Tuning a helical minibinder against a SPOR domain

The surface this binder covers combines aromatic residues on a strand, the backbone of a neighbouring loop, and two helices bearing both small and charged side chains. It belongs to a SPOR domain-containing protein from Bacteroidia, and the sequence here may be just one domain of that protein. Every structure and binding outcome below is a computed prediction, with no assay behind it.

The target sequence is: MQHLKKERQEKAKPEQKEKTYDTGEYTQPANYGDVSMRSEEVEVVRGAIDHKAKYFIILGSFSVEDNANKLVRRLAKQGFAPNILRSPSGMYRVSGYYFNDERAARMEVDAIRKKYPEYDDLWLLIKK

The starting binder, 64 residues long, is: QAFTELELSFIRNYIAIMAFLKQELAEAPGTAEGAEAEQMIEAQRARFQERMEERERRLREQQQ

Structure prediction before any mutation:
Amino acid sequence: MQHLKKERQEKAKPEQKEKTYDTGEYTQPANYGDVSMRSEEVEVVRGAIDHKAKYFIILGSFSVEDNANKLVRRLAKQGFAPNILRSPSGMYRVSGYYFNDERAARMEVDAIRKKYPEYDDLWLLIKK
Amino acid sequence: QAFTELELSFIRNYIAIMAFLKQELAEAPGTAEGAEAEQMIEAQRARFQERMEERERRLREQQQ
Repeated sequence: MQHLKKERQEKAKPEQKEKTYDTGEYTQPANYGDVSMRSEEVEVVRGAIDHKAKYFIILGSFSVEDNANKLVRRLAKQGFAPNILRSPSGMYRVSGYYFNDERAARMEVDAIRKKYPEYDDLWLLIKK
Repeated sequence: QAFTELELSFIRNYIAIMAFLKQELAEAPGTAEGAEAEQMIEAQRARFQERMEERERRLREQQQ
């Protein structure tokens, strides 16, 4: 479990916020159970999705497609509905679920984090 | 009795992945790839059933 999580993270999870800069007030993290979100112009390269799918829960990102395929197989056996999206930079983003609605996506993020501690580094991709 | 948008999303995801996996199984029956697709189909059914049971519990609680 841990070494698979490390492999997923070494593909440059892009939004790791290290520290709040010194503003004179310690700002509480905005993410009490919140999720990092990023908008990317991606193409679905594996899987079938609704034409209107907009929010994707990303559970791993890889530069090598075969490693993305390995995570797809694992996720499908765990009962997720995985897809692979390709970013403009050539990264293979592996999603576990897609949604047309942000609230629904955020509710499932919370459920995934409770059930699967190994996916605590997940993030939401907004498909352009 | 109506589905929430979250529940509709799971139905859409389920239909899509099941169609994909059933096609993979039909293209490679009796192979290691086909056996893997069967495992995935079983996992998908189990997860979807679990979500429907969660929905049933939620509806009963709302009637209390």

The binder's first helix lies along the target's Y97, Y98 and F99, and its second runs from the target's R73 and K77 toward E108 and K115. Each trial makes one mutation in the reference, meaning the best design so far.

We begin with E to K at position 5, in the binder's first helix, where the glutamate rests against the target's D101. Does this variant show enhanced predicted affinity over the reference? No, it is greatly diminished, and the binder cannot be placed reliably on the target. A positive charge near an aspartate looks attractive on paper, and without a dependable structure the reason stays unknown.

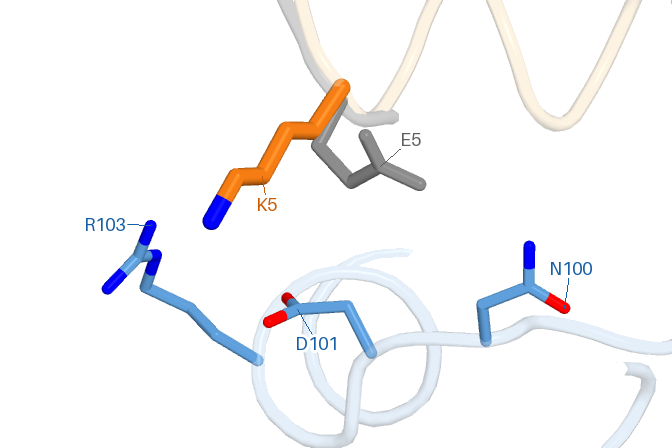
E to K at position 5 near the target's N100, D101 and R103, with the old side chain gray, the new one orange and target residues blue. These views use one predicted model apiece and draw its polar contacts as dashes; the text follows the consensus of the predictions, so the two can differ.

In the second helix, the binder's M40 lies against the target's R73 and A76. True or false: with M to Y at position 40, the binder is no longer predicted to bind as well as the reference. True, by a wide margin, and its position on the target becomes uncertain. Perhaps a rigid ring cannot fit where a flexible methionine does.

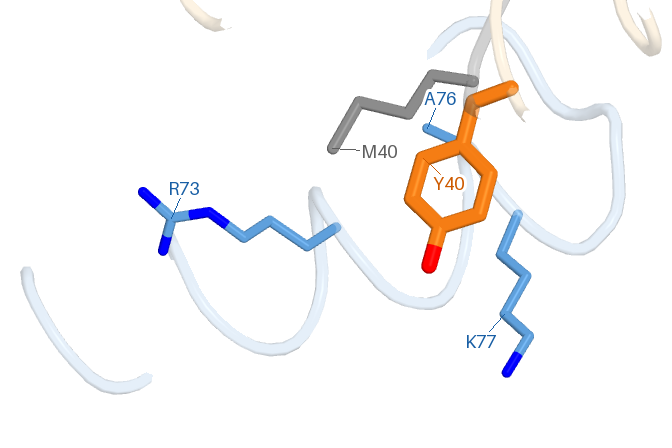
M to Y at position 40, with the target's R73, A76 and K77.

The binder's N13, in the first helix, touches the target's A81, Y97 and Y98 and hydrogen bonds to the Y98 backbone. Imagine a version that differs only by N to I at position 13. How would its predicted affinity compare? It is lower than the reference's. Isoleucine keeps only the contact with Y98, and a salt bridge from the binder's E24 to the target's R46 also goes. A hydrocarbon side chain cannot hydrogen bond, which probably accounts for some of the loss.

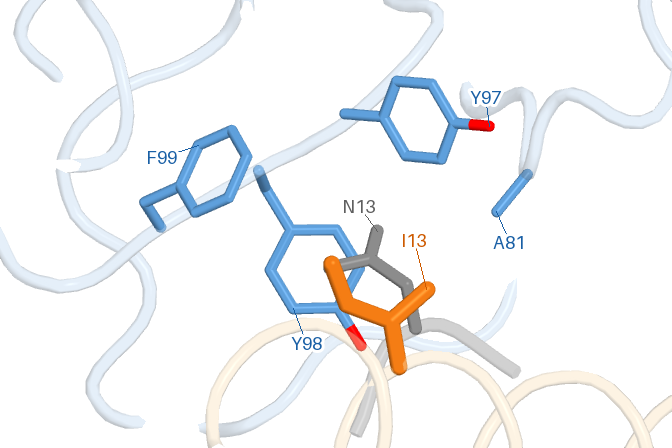
N to I at position 13, with the target's A81, Y97, Y98 and F99.

The binder's Q39, in the second helix, only grazes the target's K77. Would Q to E at position 39 disrupt predicted binding? No, it enhances it. The glutamate settles against K77, and the binder's A16 gains contact with the target's A48. No salt bridge appears at position 39, but a negative charge plausibly suits the neighbouring lysine. The reference now carries E39.

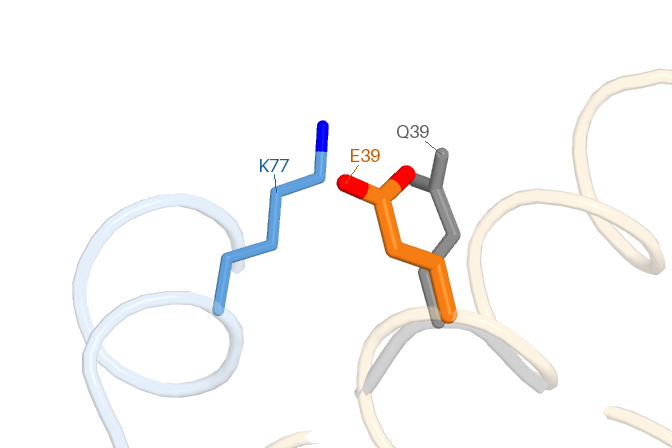
Q to E at position 39, with the target's K77.

Further along that helix, the binder's Q44 touches the target's G79 and hydrogen bonds to the backbone of A76 and F80. Does Q to W at position 44 give enhanced predicted affinity? No, it is sharply diminished, and no trustworthy arrangement of the complex emerges. Tryptophan may be too bulky for a spot so close to the target's main chain.

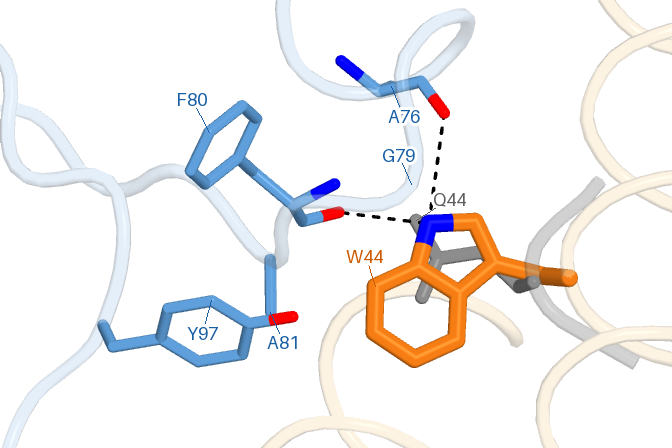
Q to W at position 44, with the target's A76, G79, F80, A81 and Y97.

In the current reference, the binder's R12, in the first helix, forms a salt bridge with the target's D50. True or false: R to Q at position 12 weakens predicted binding. False; it is about as good, and the reference is unchanged. Glutamine hydrogen bonds to D50 and touches the target's Y98, while the binder's A16 loses its contact. A neutral polar partner seems able to stand in for the charge.

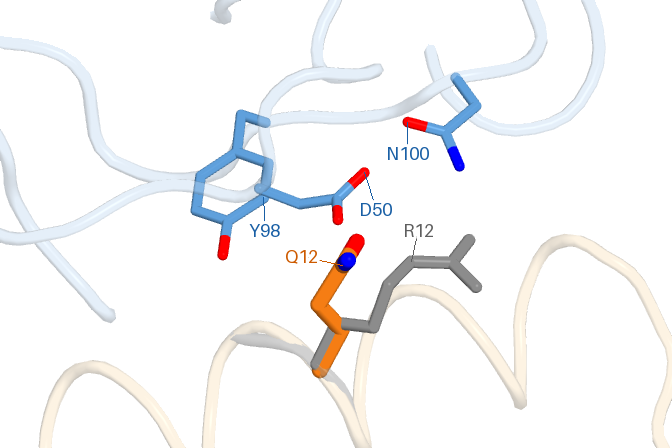
R to Q at position 12, with the target's D50, Y98 and N100.

Near the start of the first helix, the binder's L6 touches the target's A104. Picture the same binder with L to Y at position 6. How would its predicted affinity compare? It is higher than the reference's. Tyrosine reaches the target's A104, M107 and E108 and hydrogen bonds to E108. The ring likely covers more of this helix face while the hydroxyl serves the acid beside it. Y6 joins E39 in the reference.

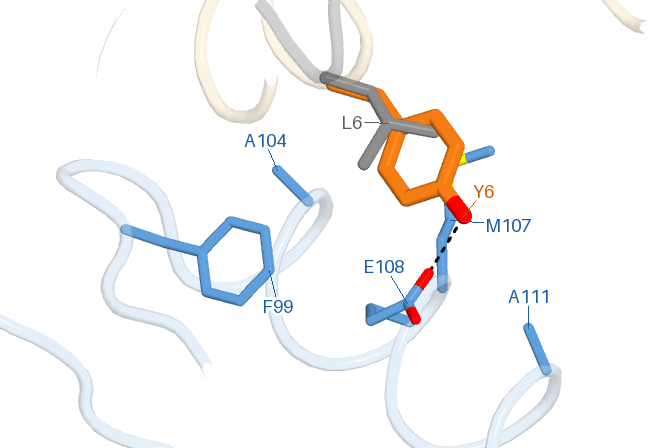
L to Y at position 6, with the target's F99, A104, M107, E108 and A111.

With Y6 in place, the binder's R12 merely brushes the target's D50, Y98 and N100. Would R to Q at position 12 disrupt predicted binding in this setting? No, it looks undisturbed. Glutamine again hydrogen bonds to D50 with no clear benefit, suggesting that little depends on this contact. The reference keeps R12.

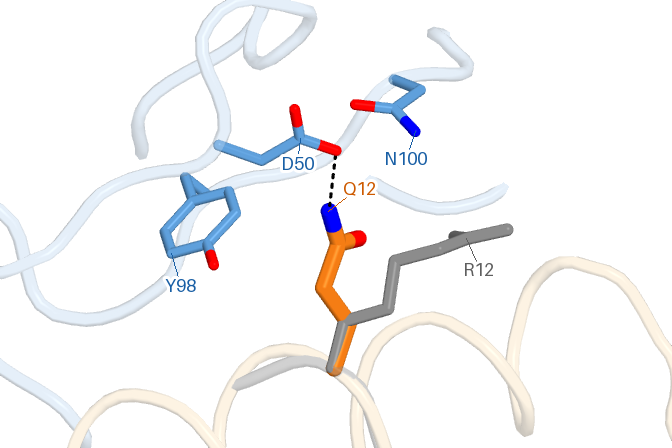
R to Q at position 12 in the binder carrying Y6, with the target's D50, Y98 and N100.

The binder's N13 still touches the target's A81, Y97 and Y98 and bonds to the Y98 backbone. Does N to P at position 13 enhance predicted affinity? No, it is diminished. Proline touches only Y98, and the binder's E5, A16 and I17 lose contacts, although Y6 gains the target's F99. Like isoleucine, proline gives up the hydrogen bond, and it may also distort the helix.

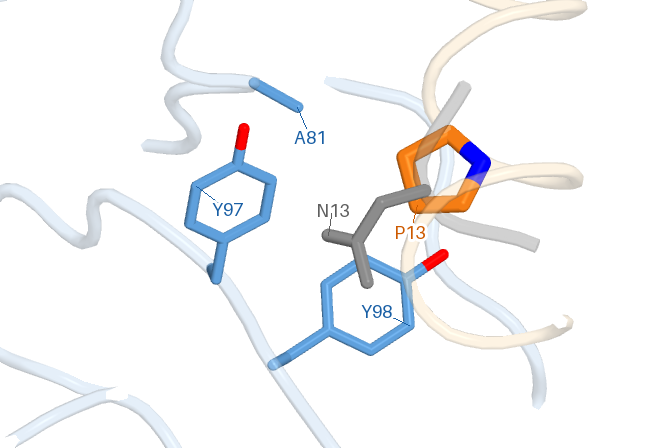
N to P at position 13, with the target's A81, Y97 and Y98.

Return to the binder's E5, beside the target's D101. True or false: with E to Y at position 5, predicted binding falls below the reference's. True, far below. Tyrosine finds no lasting contact with the target. Both replacements here remove a negative charge, which may matter, but the contacts do not explain losses this large.

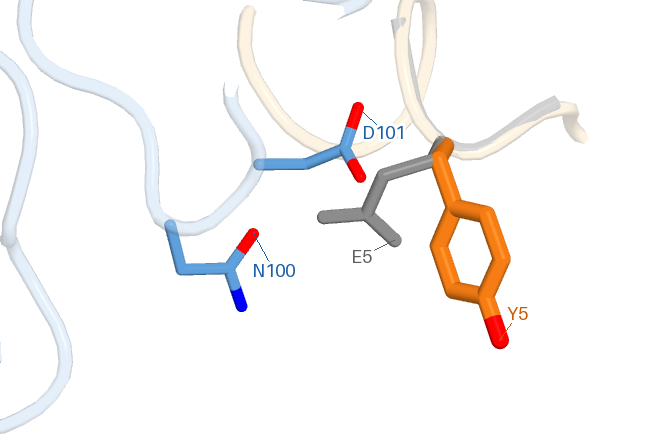
E to Y at position 5, with the target's N100 and D101.

Late in the second helix, the binder's R51 hydrogen bonds to the target's Y97 and forms a salt bridge with E108. Suppose the only change is R to Y at position 51. How would predicted affinity compare? It is much lower. Tyrosine makes no stable contact, and the binder's F10, A16 and E39 each lose one. Arginine's reach and positive charge probably let it hold both partners at once.

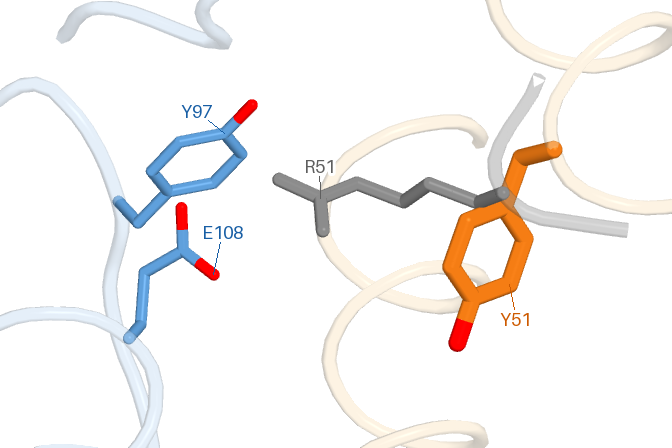
R to Y at position 51, with the target's Y97 and E108.

The binder's S9, in the first helix, sits against the target's F99. Would S to V at position 9 disrupt predicted binding? Yes, severely. Valine still touches F99, and the binder's Y6 and R12 gain contacts, but E5 loses its own and N13 loses both its packing and its hydrogen bond with the target's Y98. The larger, branched side chain may nudge the helix out of place.

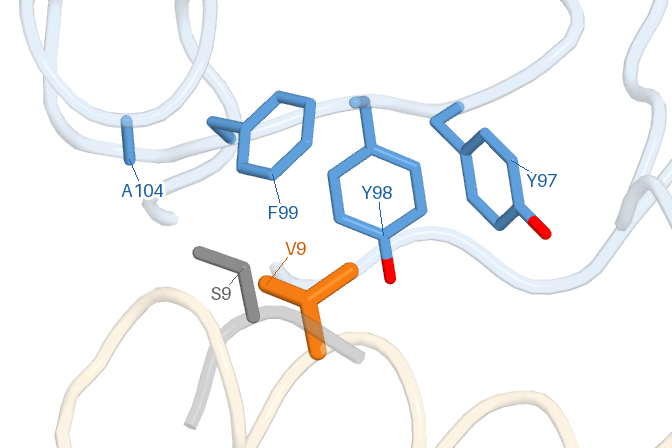
S to V at position 9, with the target's Y97, Y98, F99 and A104.

The binder's Y6 covers the target's A104, M107 and E108, with a hydrogen bond to E108. Does Y to E at position 6 enhance predicted affinity? No, it is greatly diminished. Glutamate retains only M107, and the binder's F10 loses the target's F99 and E108. Giving up the ring and placing one acid near another probably both hurt.

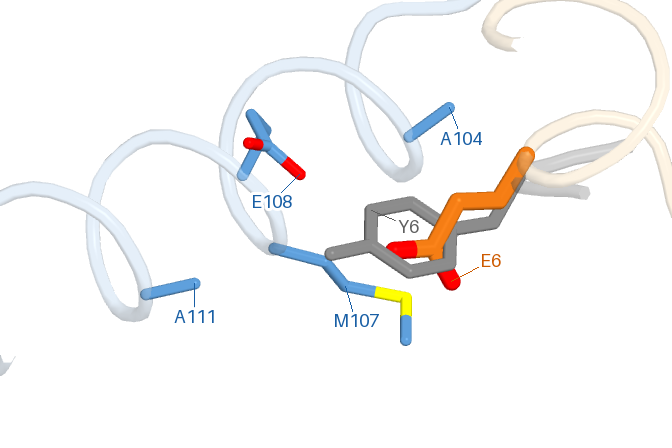
Y to E at position 6, with the target's A104, M107, E108 and A111.

Consider again the binder's Q44, which touches the target's G79 and bonds to the backbone of A76 and F80. True or false: Q to T at position 44 leaves predicted binding weaker. False; it is roughly the same, and the reference keeps Q44. Threonine only skims the target's F80. The binder's E36 and M40 let go of K77, while its A16 and F20 pick up the target's I49 and R46. The glutamine's hydrogen bonds thus appear dispensable, which fits bulk being the trouble with tryptophan.

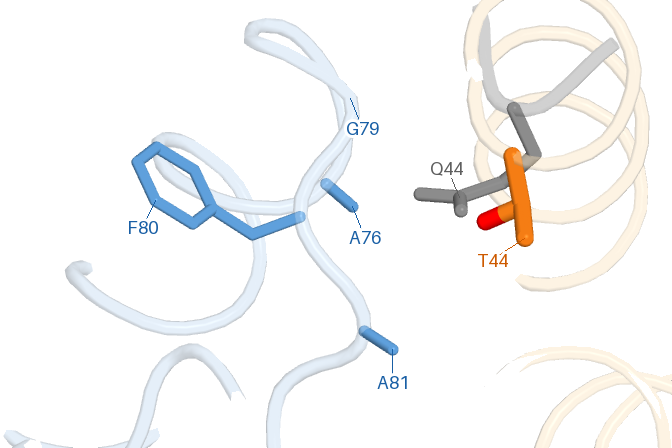
Q to T at position 44, with the target's A76, G79, F80 and A81.

The binder's E50, in the second helix, forms a salt bridge with the target's K115. Imagine E to D at position 50. How would predicted affinity compare? It is far lower. Aspartate has the same charge but holds no persistent contact. Being one carbon shorter, it probably cannot reach the lysine, and it is also less suited to a helix.

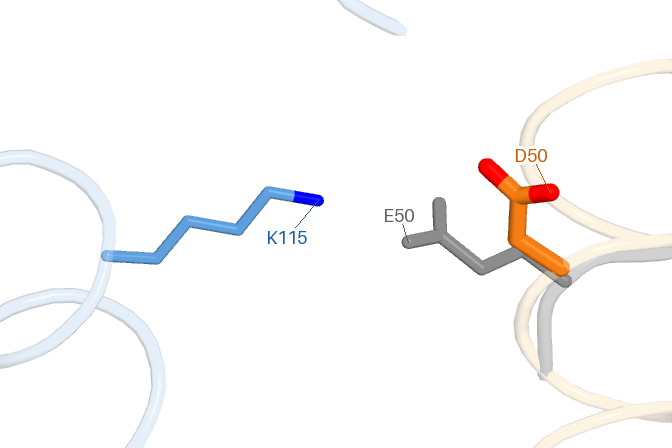
E to D at position 50, with the target's K115.

Back in the first helix, the binder's N13 meets the target's A81, Y97 and Y98 and bonds to the Y98 backbone. Would N to Q at position 13 disrupt predicted binding? No, it enhances it. Glutamine keeps both tyrosines and the hydrogen bond, though not A81. The binder's Y6 gains the target's F99, while its E5, A16 and F20 lose contacts. Unlike isoleucine and proline, glutamine preserves the amide, and its extra length or greater comfort in a helix may supply the gain. Q13 enters the reference.

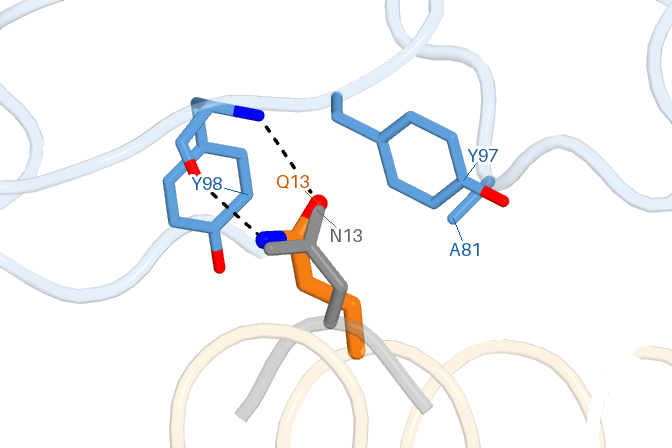
N to Q at position 13, with the target's A81, Y97 and Y98.

One turn along, the binder's I17 rests on the target's A81. Does I to Y at position 17 enhance predicted affinity? No, it is diminished. Tyrosine touches the target's A76, A81 and P82, and the binder's E36 gains contact with R73. These added contacts do not explain the decline, though the ring may crowd the loop.

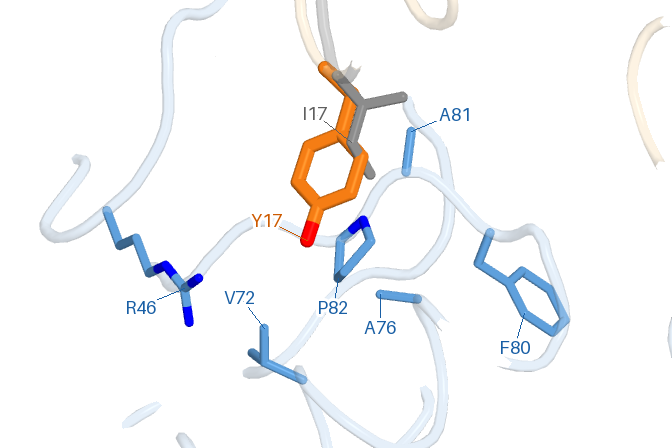
I to Y at position 17, with the target's R46, V72, A76, F80, A81 and P82.

The best design overall carries L to Y at position 6, N to Q at position 13 and Q to E at position 39. It is predicted to bind far better than the starting binder, with a confidently modelled interface.

Its sequence is: QAFTEYELSFIRQYIAIMAFLKQELAEAPGTAEGAEAEEMIEAQRARFQERMEERERRLREQQQ

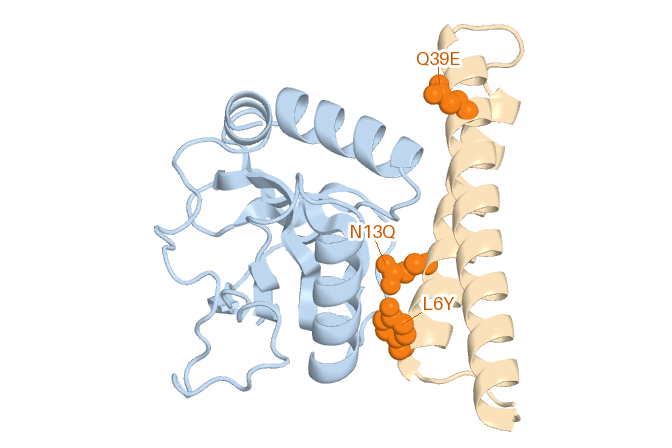
The whole final complex, with the target pale blue, the binder pale orange and the side chains that differ from the start as orange spheres.

On the binder's first helix, the predictions favor tyrosine at position 6 to cover the target's F99, A104 and M107 and bond to E108, a small serine at 9 against F99, and an amide at 13, preferably glutamine, for the Y98 backbone. Isoleucine is preferred to tyrosine at 17, and glutamate to lysine or tyrosine at 5, although position 5 has no contact in the final design. The binder's F10, never varied, lies against the target's Y97, F99 and E108, while position 12 accepts arginine or glutamine.

On the second helix, they favor complementary charges with enough reach: glutamate at 39 beside the target's K77, where the untested E36 also binds in the model, glutamate at 50 for K115, and arginine at 51 for Y97 and E108. Methionine suits position 40, and glutamine or threonine suits 44. The predictions argue against large rings at binder positions 17, 40, 44 and 51, an acid at 6, valine at 9, a shortened acid at 50, and side chains at 13 that cannot hydrogen bond to the target's strand.